Engineer: The target is a phosphohistidine phosphatase from a Spirochaetaceae bacterium: MRHILVVRHAKSEPAEERQGDFVREITETGRRQVSSIAGQIAEMKLVPERVITSDAVRAVQTAELLCRESGFPGEIEENPELYDATEDIYLKLISQSDDRMRCIMIVGHNPAVEAVVERLIGAHKKMRTGFVAVIEADVAGWRDLIDSDSVQLRAMIEPNGMESKGGKTE

The starting design is an 83-residue minibinder: GPRRRRRIFRAQIRFFRRLQRESPRFRRNPRFAQRRAFLERRAALDPEEVTEDDVEDVYRVLKRILRALGKRRELAELRAIMR

Structure prediction before any mutation:
Amino acid sequence: MRHILVVRHAKSEPAEERQGDFVREITETGRRQVSSIAGQIAEMKLVPERVITSDAVRAVQTAELLCRESGFPGEIEENPELYDATEDIYLKLISQSDDRMRCIMIVGHNPAVEAVVERLIGAHKKMRTGFVAVIEADVAGWRDLIDSDSVQLRAMIEPNGMESKGGKTE
Amino acid sequence: GPRRRRRIFRAQIRFFRRLQRESPRFRRNPRFAQRRAFLERRAALDPEEVTEDDVEDVYRVLKRILRALGKRRELAELRAIMR
């Protein structure tokens, strides 16, 4: 069984005319979101073996904090193509993973992360900042991922324990 | 507040629909297919359930489309909607 953690970066500062979108940083709220979702990932006993992120500052910060919390021993792969990509680039990168790896994390941006999830599970799931789609794939190798019928959403992790089950959040 | 958020969101969706009607490049070019689908998903939301993330996402996606299309006047109009 293989897992994909599709992460939308944490809550970030609003876009400012003096600073470009690329350099926007996560907020203190965003840091708390990362702590919450890291704990939930750990409770599921999921340890990423490959971590890929957009090179936008907020995505790198999200990935770095998640990796610190999970004990990921490798280097985070920053990929500039993910900053303004469609889901095709995300899926290509995941599918090229070493078949010995069982858990892949990818950190990115909407609309692409929602499109990745929809392409893999066949259903639209809304993803706010700090959401993690936990995708479960019964595939022999990563190259089989996109064409497989055995890919499903195991969970949608929301910051602070907020789940997609229709609970009200404030 | 929530009233302002709903008002902005409705204006953004009207803007999106007008862009679809008036720009064959946006409507037909496969390069925008993912962004069109995303905006359609957001357009289907109940305005009462729209969040600040949703408004920011729609703005950012529309802005990127307008830049790719070279539509400076429309970009200024979009920015005015956010006020």

Where do they meet?

Analyst: Every structure and binding outcome here is computed rather than measured. Binder helix 3 lies against the target's P111, E114 and E118, while helix 4 faces charged target residues including R8, D21 and D84. Each trial is compared with the parent sequence, the best design up to that point.

Engineer: What does N29→D + A37→R do to the binder's affinity for the target?

Analyst: It raises predicted affinity, and both mutations carry forward. Neither position, in a loop and helix 3 respectively, touches the target consistently before or after. Binder R35 gains a hydrogen bond to the target's D84 backbone, so the benefit may be indirect.

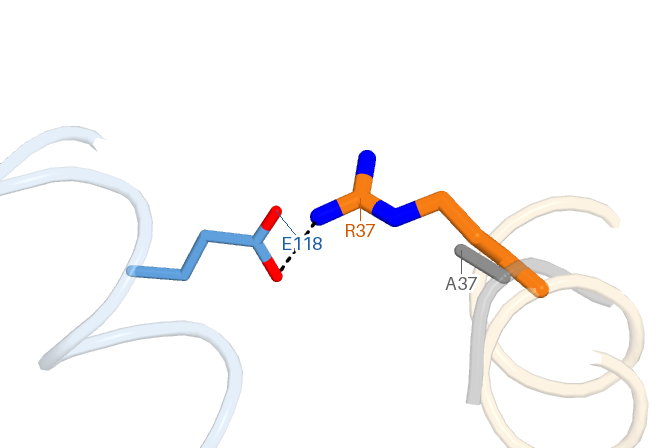
A37→R near target E118, with the old side chain gray, the new one orange and target residues blue. The close-ups each come from a single predicted structure, whose polar contacts are dashed; the text goes by what most predictions agree on, which may be fewer bonds.

Engineer: Should F38→D + L45→Y be considered a gain-of-binding variant?

Analyst: No, it is predicted to lose binding. In helix 3, F38 packs against the target's N110 and P111, whereas aspartate puts a negative charge beside target E114, and the binder shifts. Y45 keeps leucine's contact with target K126, so losing the ring at 38 is the likelier cause.

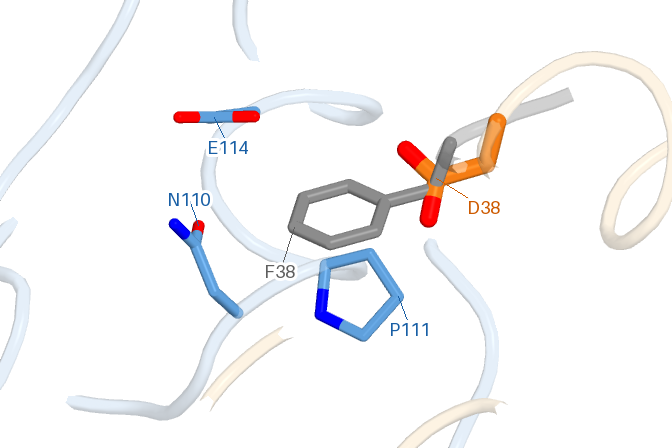
F38→D with target N110, P111 and E114.

Engineer: Is binding better after Q34→N + E56→N, or not?

Analyst: It's predicted to be far worse, with no reliable bound arrangement. In the parent, Q34 hydrogen-bonds to target E87 and rests against P111 and A115, while E56 in helix 4 pairs with target R24. Shortening the first or neutralizing the second could be responsible.

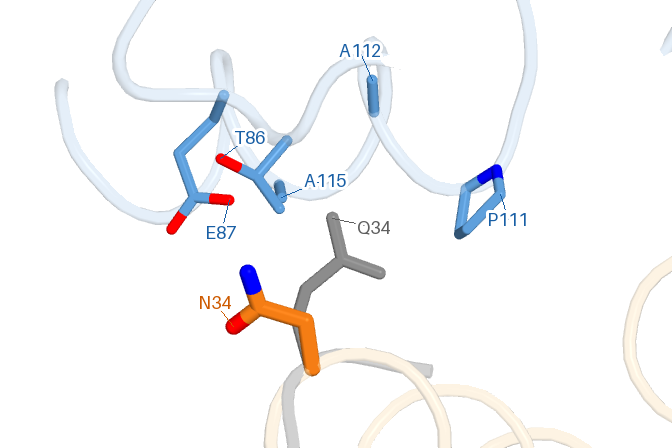
Q34→N overlaid on the parent's pose, with target T86, E87, P111, A112 and A115.

Engineer: What does E48→G do to affinity?

Analyst: Nothing meaningful; predicted affinity holds steady, and the parent stays. Neither side chain at this binder loop position makes lasting contact with the target.

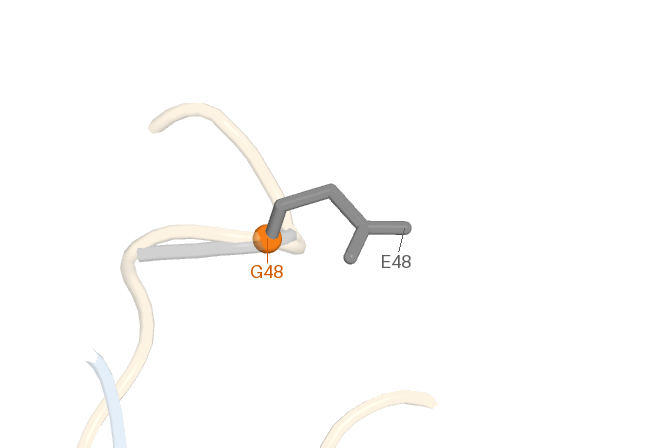
E48→G, with no target residue near enough to draw.

Engineer: Is L45→W a gain-of-binding variant?

Analyst: Yes, it gains predicted binding and becomes the parent. Both residues lie against target K126, but tryptophan offers the lysine a broader surface. Some neighboring contacts go, while binder R37, E49 and D54 form salt bridges with target E87, K126 and R128 respectively, so the gain may be spread across the interface.

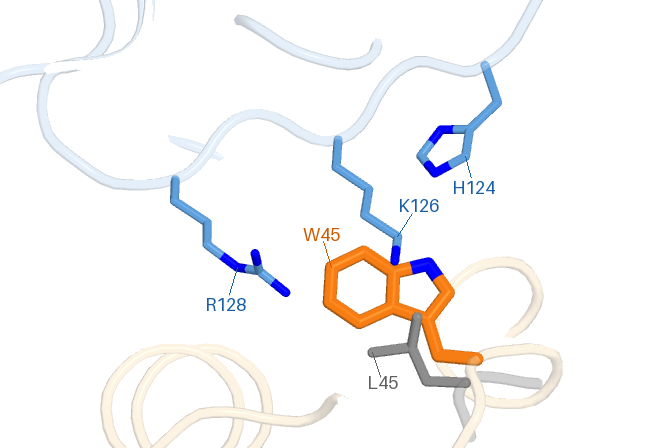
L45→W with target H124, K126 and R128.

Engineer: Is binding better after W45→Q + R60→H?

Analyst: No, the prediction is worse. Glutamine swaps the ring's packing on target K126 for a hydrogen bond, and binder E49, D53 and D54 lose salt bridges. In helix 4, H60 escapes arginine's proximity to the target's positive R8 and R24 but makes no stable contact. Either mutation could carry the cost.

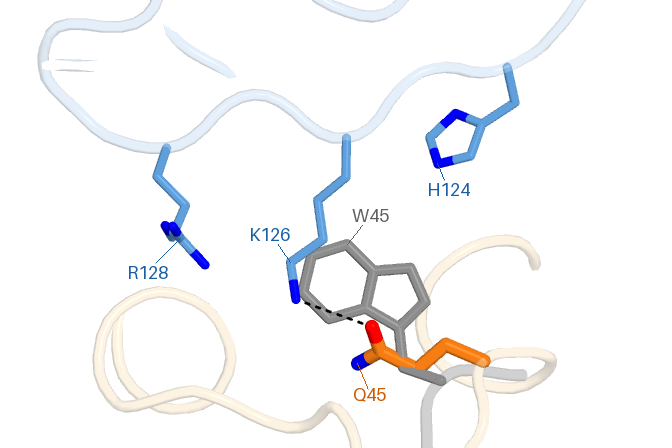
W45→Q with target H124, K126 and R128.

Engineer: How does R79→I affect affinity?

Analyst: Computed affinity is essentially unchanged, so the parent stands. This position in binder helix 5 has no persistent target contact with either residue.

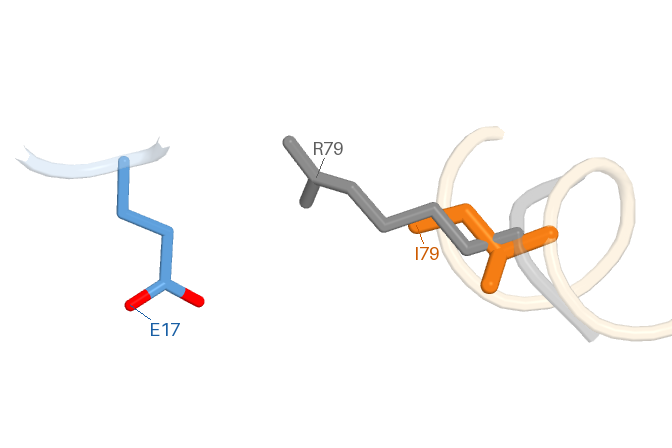
R79→I near target E17.

Engineer: Should W45→K + D54→E count as gaining binding?

Analyst: No, predicted binding falls sharply, and the binder has no dependable placement. Lysine replaces the ring beside target K126 with a like charge, and glutamate lengthens the helix 4 acid that pairs with target R128. Both are plausible causes.

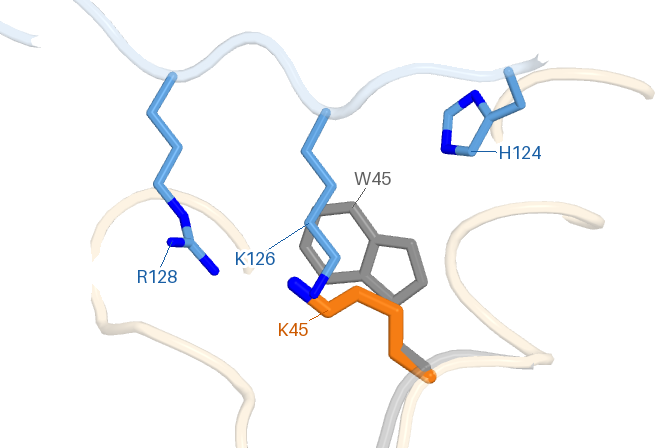
W45→K overlaid on the parent's pose, with target H124, K126 and R128.

Engineer: Is binding better after W45→E + D57→E, or not?

Analyst: Not better; it's modelled as worse. E45 packs and forms a salt bridge with target K126, but binder E49 loses its own bridge to that lysine. In helix 4, E57 keeps aspartate's pairing with target R8 and adds a hydrogen bond to N110. These favorable-looking contacts don't explain the decline.

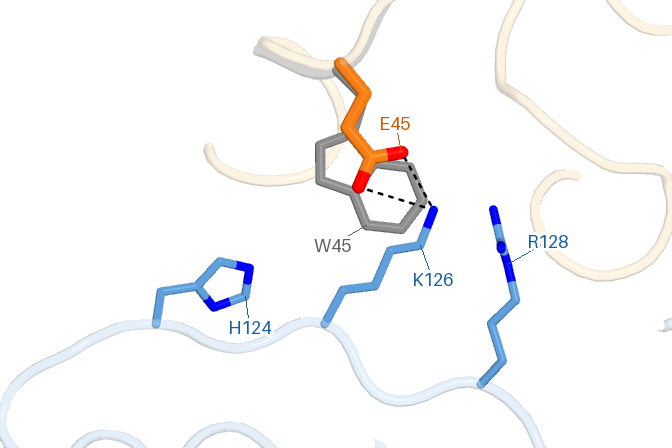
W45→E with target H124, K126 and R128.

Engineer: What does Q34→E + R37→K do to affinity?

Analyst: It lowers predicted affinity greatly. Q34 packs on target T86 and P111 and hydrogen-bonds to E87, while glutamate loses those contacts and probably repels E87. K37 also gives up arginine's salt bridge to E87 and only grazes target E118. Both mutations plausibly suit that acid poorly.

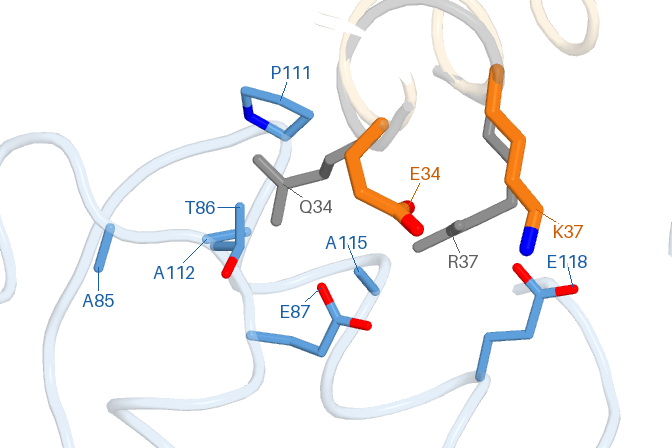
Q34→E + R37→K with target residues including T86, E87, P111 and E118.

Engineer: Is D54→V a gain-of-binding variant?

Analyst: No, it brings a large predicted loss, with no trustworthy complex. Valine cannot replace aspartate's salt bridge to target R128. A greasy side chain probably suits this positive region badly, and valine's branching may also disfavor the helix.

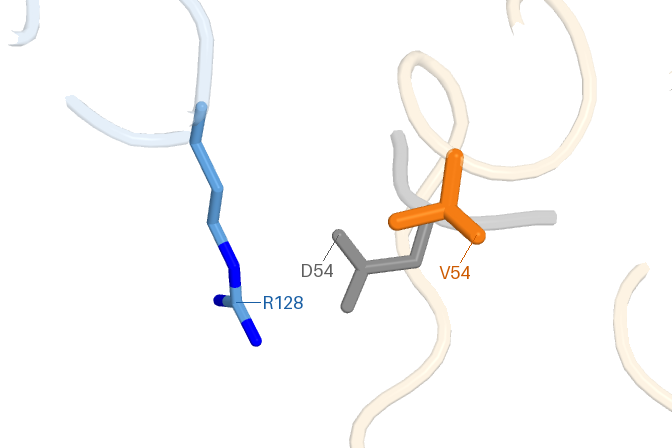
D54→V with target R128.

Engineer: Does binding improve after Q34→M?

Analyst: Yes, it's predicted to be better, and M34 joins the parent. Methionine gives up the hydrogen bond to target E87, keeps the packing on T86 and P111, and adds A112 and A115. A flexible, nonpolar chain seems to suit this largely nonpolar patch better than an amide does.

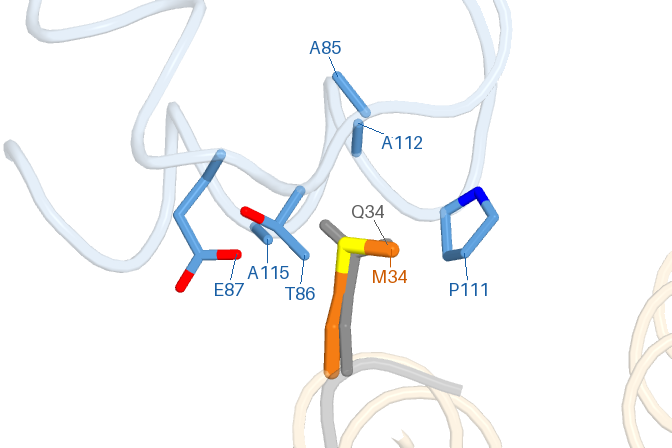
Q34→M with target T86, E87, P111, A112 and A115.

Engineer: And what does W45→M do to affinity?

Analyst: It lowers it in the prediction. Here the parent's tryptophan both packs on target K126 and hydrogen-bonds to H124. Methionine keeps only the packing, the binder moves, and its E49 loses the bridge to K126. Hydrophobicity alone apparently cannot replace the ring.

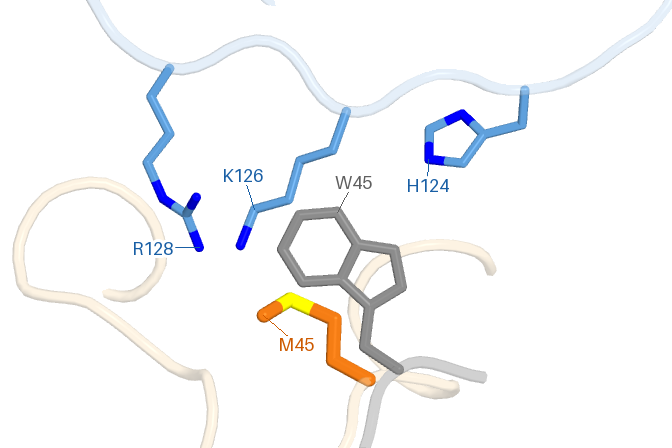
W45→M with target H124, K126 and R128.

Engineer: Should D53→N be considered a gain in binding?

Analyst: No, predicted binding drops steeply, and no convincing bound structure emerges. D53 in helix 4 forms a salt bridge with target K11. Asparagine is nearly the same size but neutral, which suggests the charge itself matters.

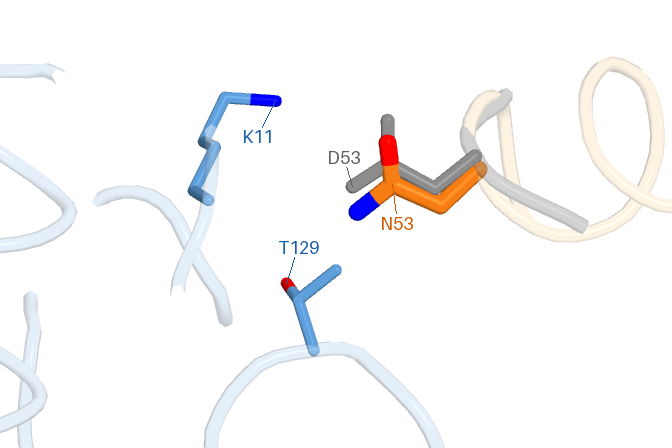
D53→N overlaid on the parent's pose, with target K11 and T129.

Engineer: Is binding better after M34→Y, or not?

Analyst: It's expected to be much worse, with the binder's position left uncertain. Methionine fits against target T86, P111, A112 and A115, where tyrosine's rigid ring is probably too bulky.

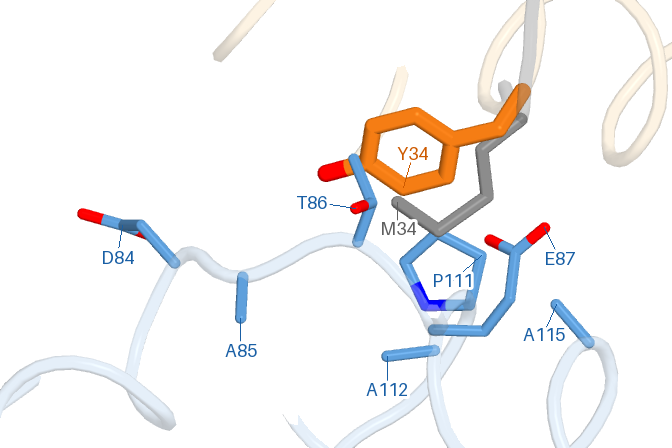
M34→Y with target residues including T86, P111, A112 and A115.

Engineer: What does W45→E + R67→E do to affinity?

Analyst: Nothing meaningful in the prediction, so the parent remains. E45 trades the hydrogen bond to target H124 for a salt bridge to K126, and binder D54 switches from R128 to K126. Position 67 in helix 4 has no regular contact either way. This hints that D57→E caused the earlier decline, though the parents differ and R67→E could be compensating.

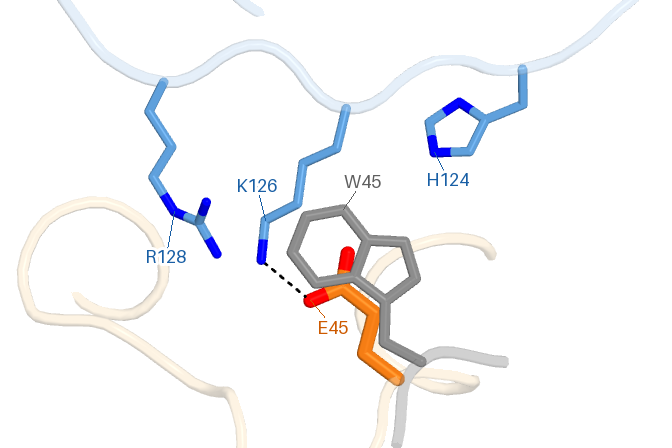
W45→E with target H124, K126 and R128.

Engineer: Is R35→L + R41→Y a gain-of-binding variant?

Analyst: Yes, it gains computed binding, and both helix 3 mutations are kept. L35 abandons arginine's salt bridge to target D84 and just brushes P111. Y41 replaces a salt bridge to target E118 with a hydrogen bond and packing, while still contacting H124. The binder shifts: its R31 reaches target D84 and T86, its R37 pairs with E118, and its R60 leaves the like-charged R8 and R24. Neither mutation can be credited alone.

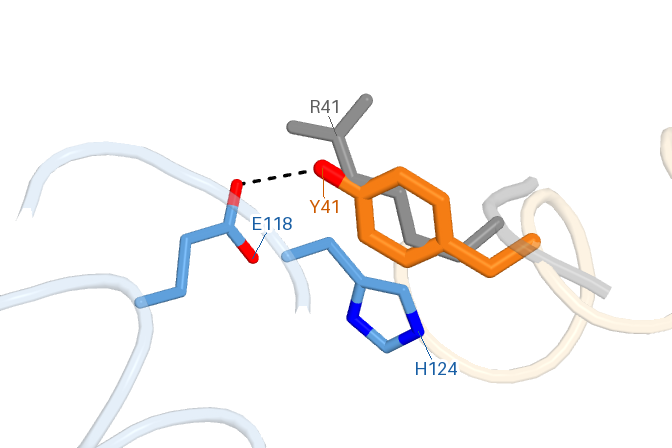
R41→Y with target E118 and H124.

Engineer: Is binding better after E49→R + R60→S?

Analyst: No, it's predicted to be worse. Reversing the charge at loop position 49 removes a salt bridge to target K126. R60, though near target R58, pairs with D84, packs against Y83 and H109, and hydrogen-bonds to the Y83 and N110 backbones. Little serine only skims D21 and Y83. Either loss could account for the result.

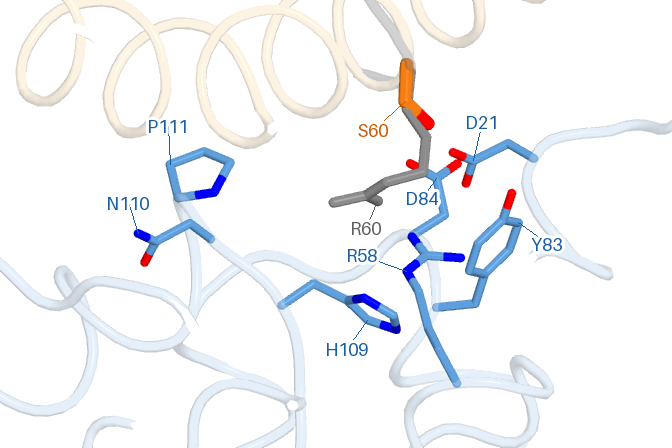
R60→S with target residues including R58, Y83, D84, H109 and N110.

Engineer: Which design is best overall?

Analyst: The one carrying N29→D + Q34→M + R35→L + A37→R + R41→Y + L45→W. It is predicted to bind far better than the start, with a confidently modelled interface: GPRRRRRIFRAQIRFFRRLQRESPRFRRDPRFAMLRRFLEYRAAWDPEEVTEDDVEDVYRVLKRILRALGKRRELAELRAIMR

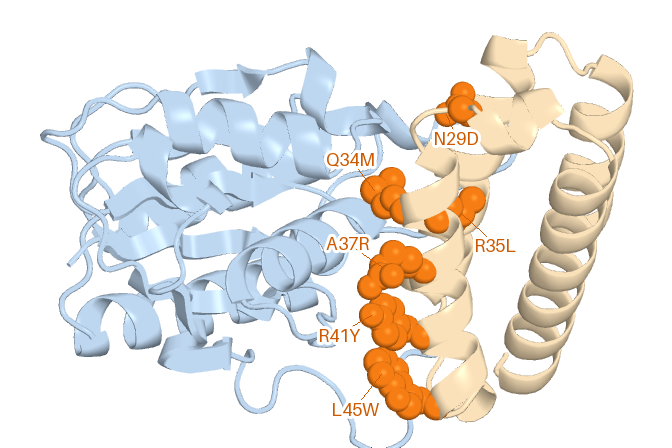
The final complex, with the target pale blue, the binder pale orange and side chains that differ from the start as orange spheres.

Engineer: What does this target want from a binder?

Analyst: The predictions favor nonpolar packing from helix 3 and matched charges from helix 4. Around target P111, that means flexible methionine at binder position 34 and the F38 ring. Binder R37 and Y41 engage target E118, and R42 pairs with E114. At 45, tryptophan beats leucine and methionine, although its own contacts are not evident in the final model and glutamate can be tolerated.

Binder acids E49, D53, D54 and D57 meet the target's positive K126, K11 and R8. D54 changes partners between models, so its charge may matter more than any one pairing. Binder R31, R60 and R64 gather around target D84.

The predictions argue most clearly against tyrosine at 34 and against the neutral replacements tried at 53 and 54. Paired mutations also caution against acids at 34 or 38, positive charge at 45 or 49, and shrinking R60. The mutations at 48 and 79, outside the interface, make little predicted difference.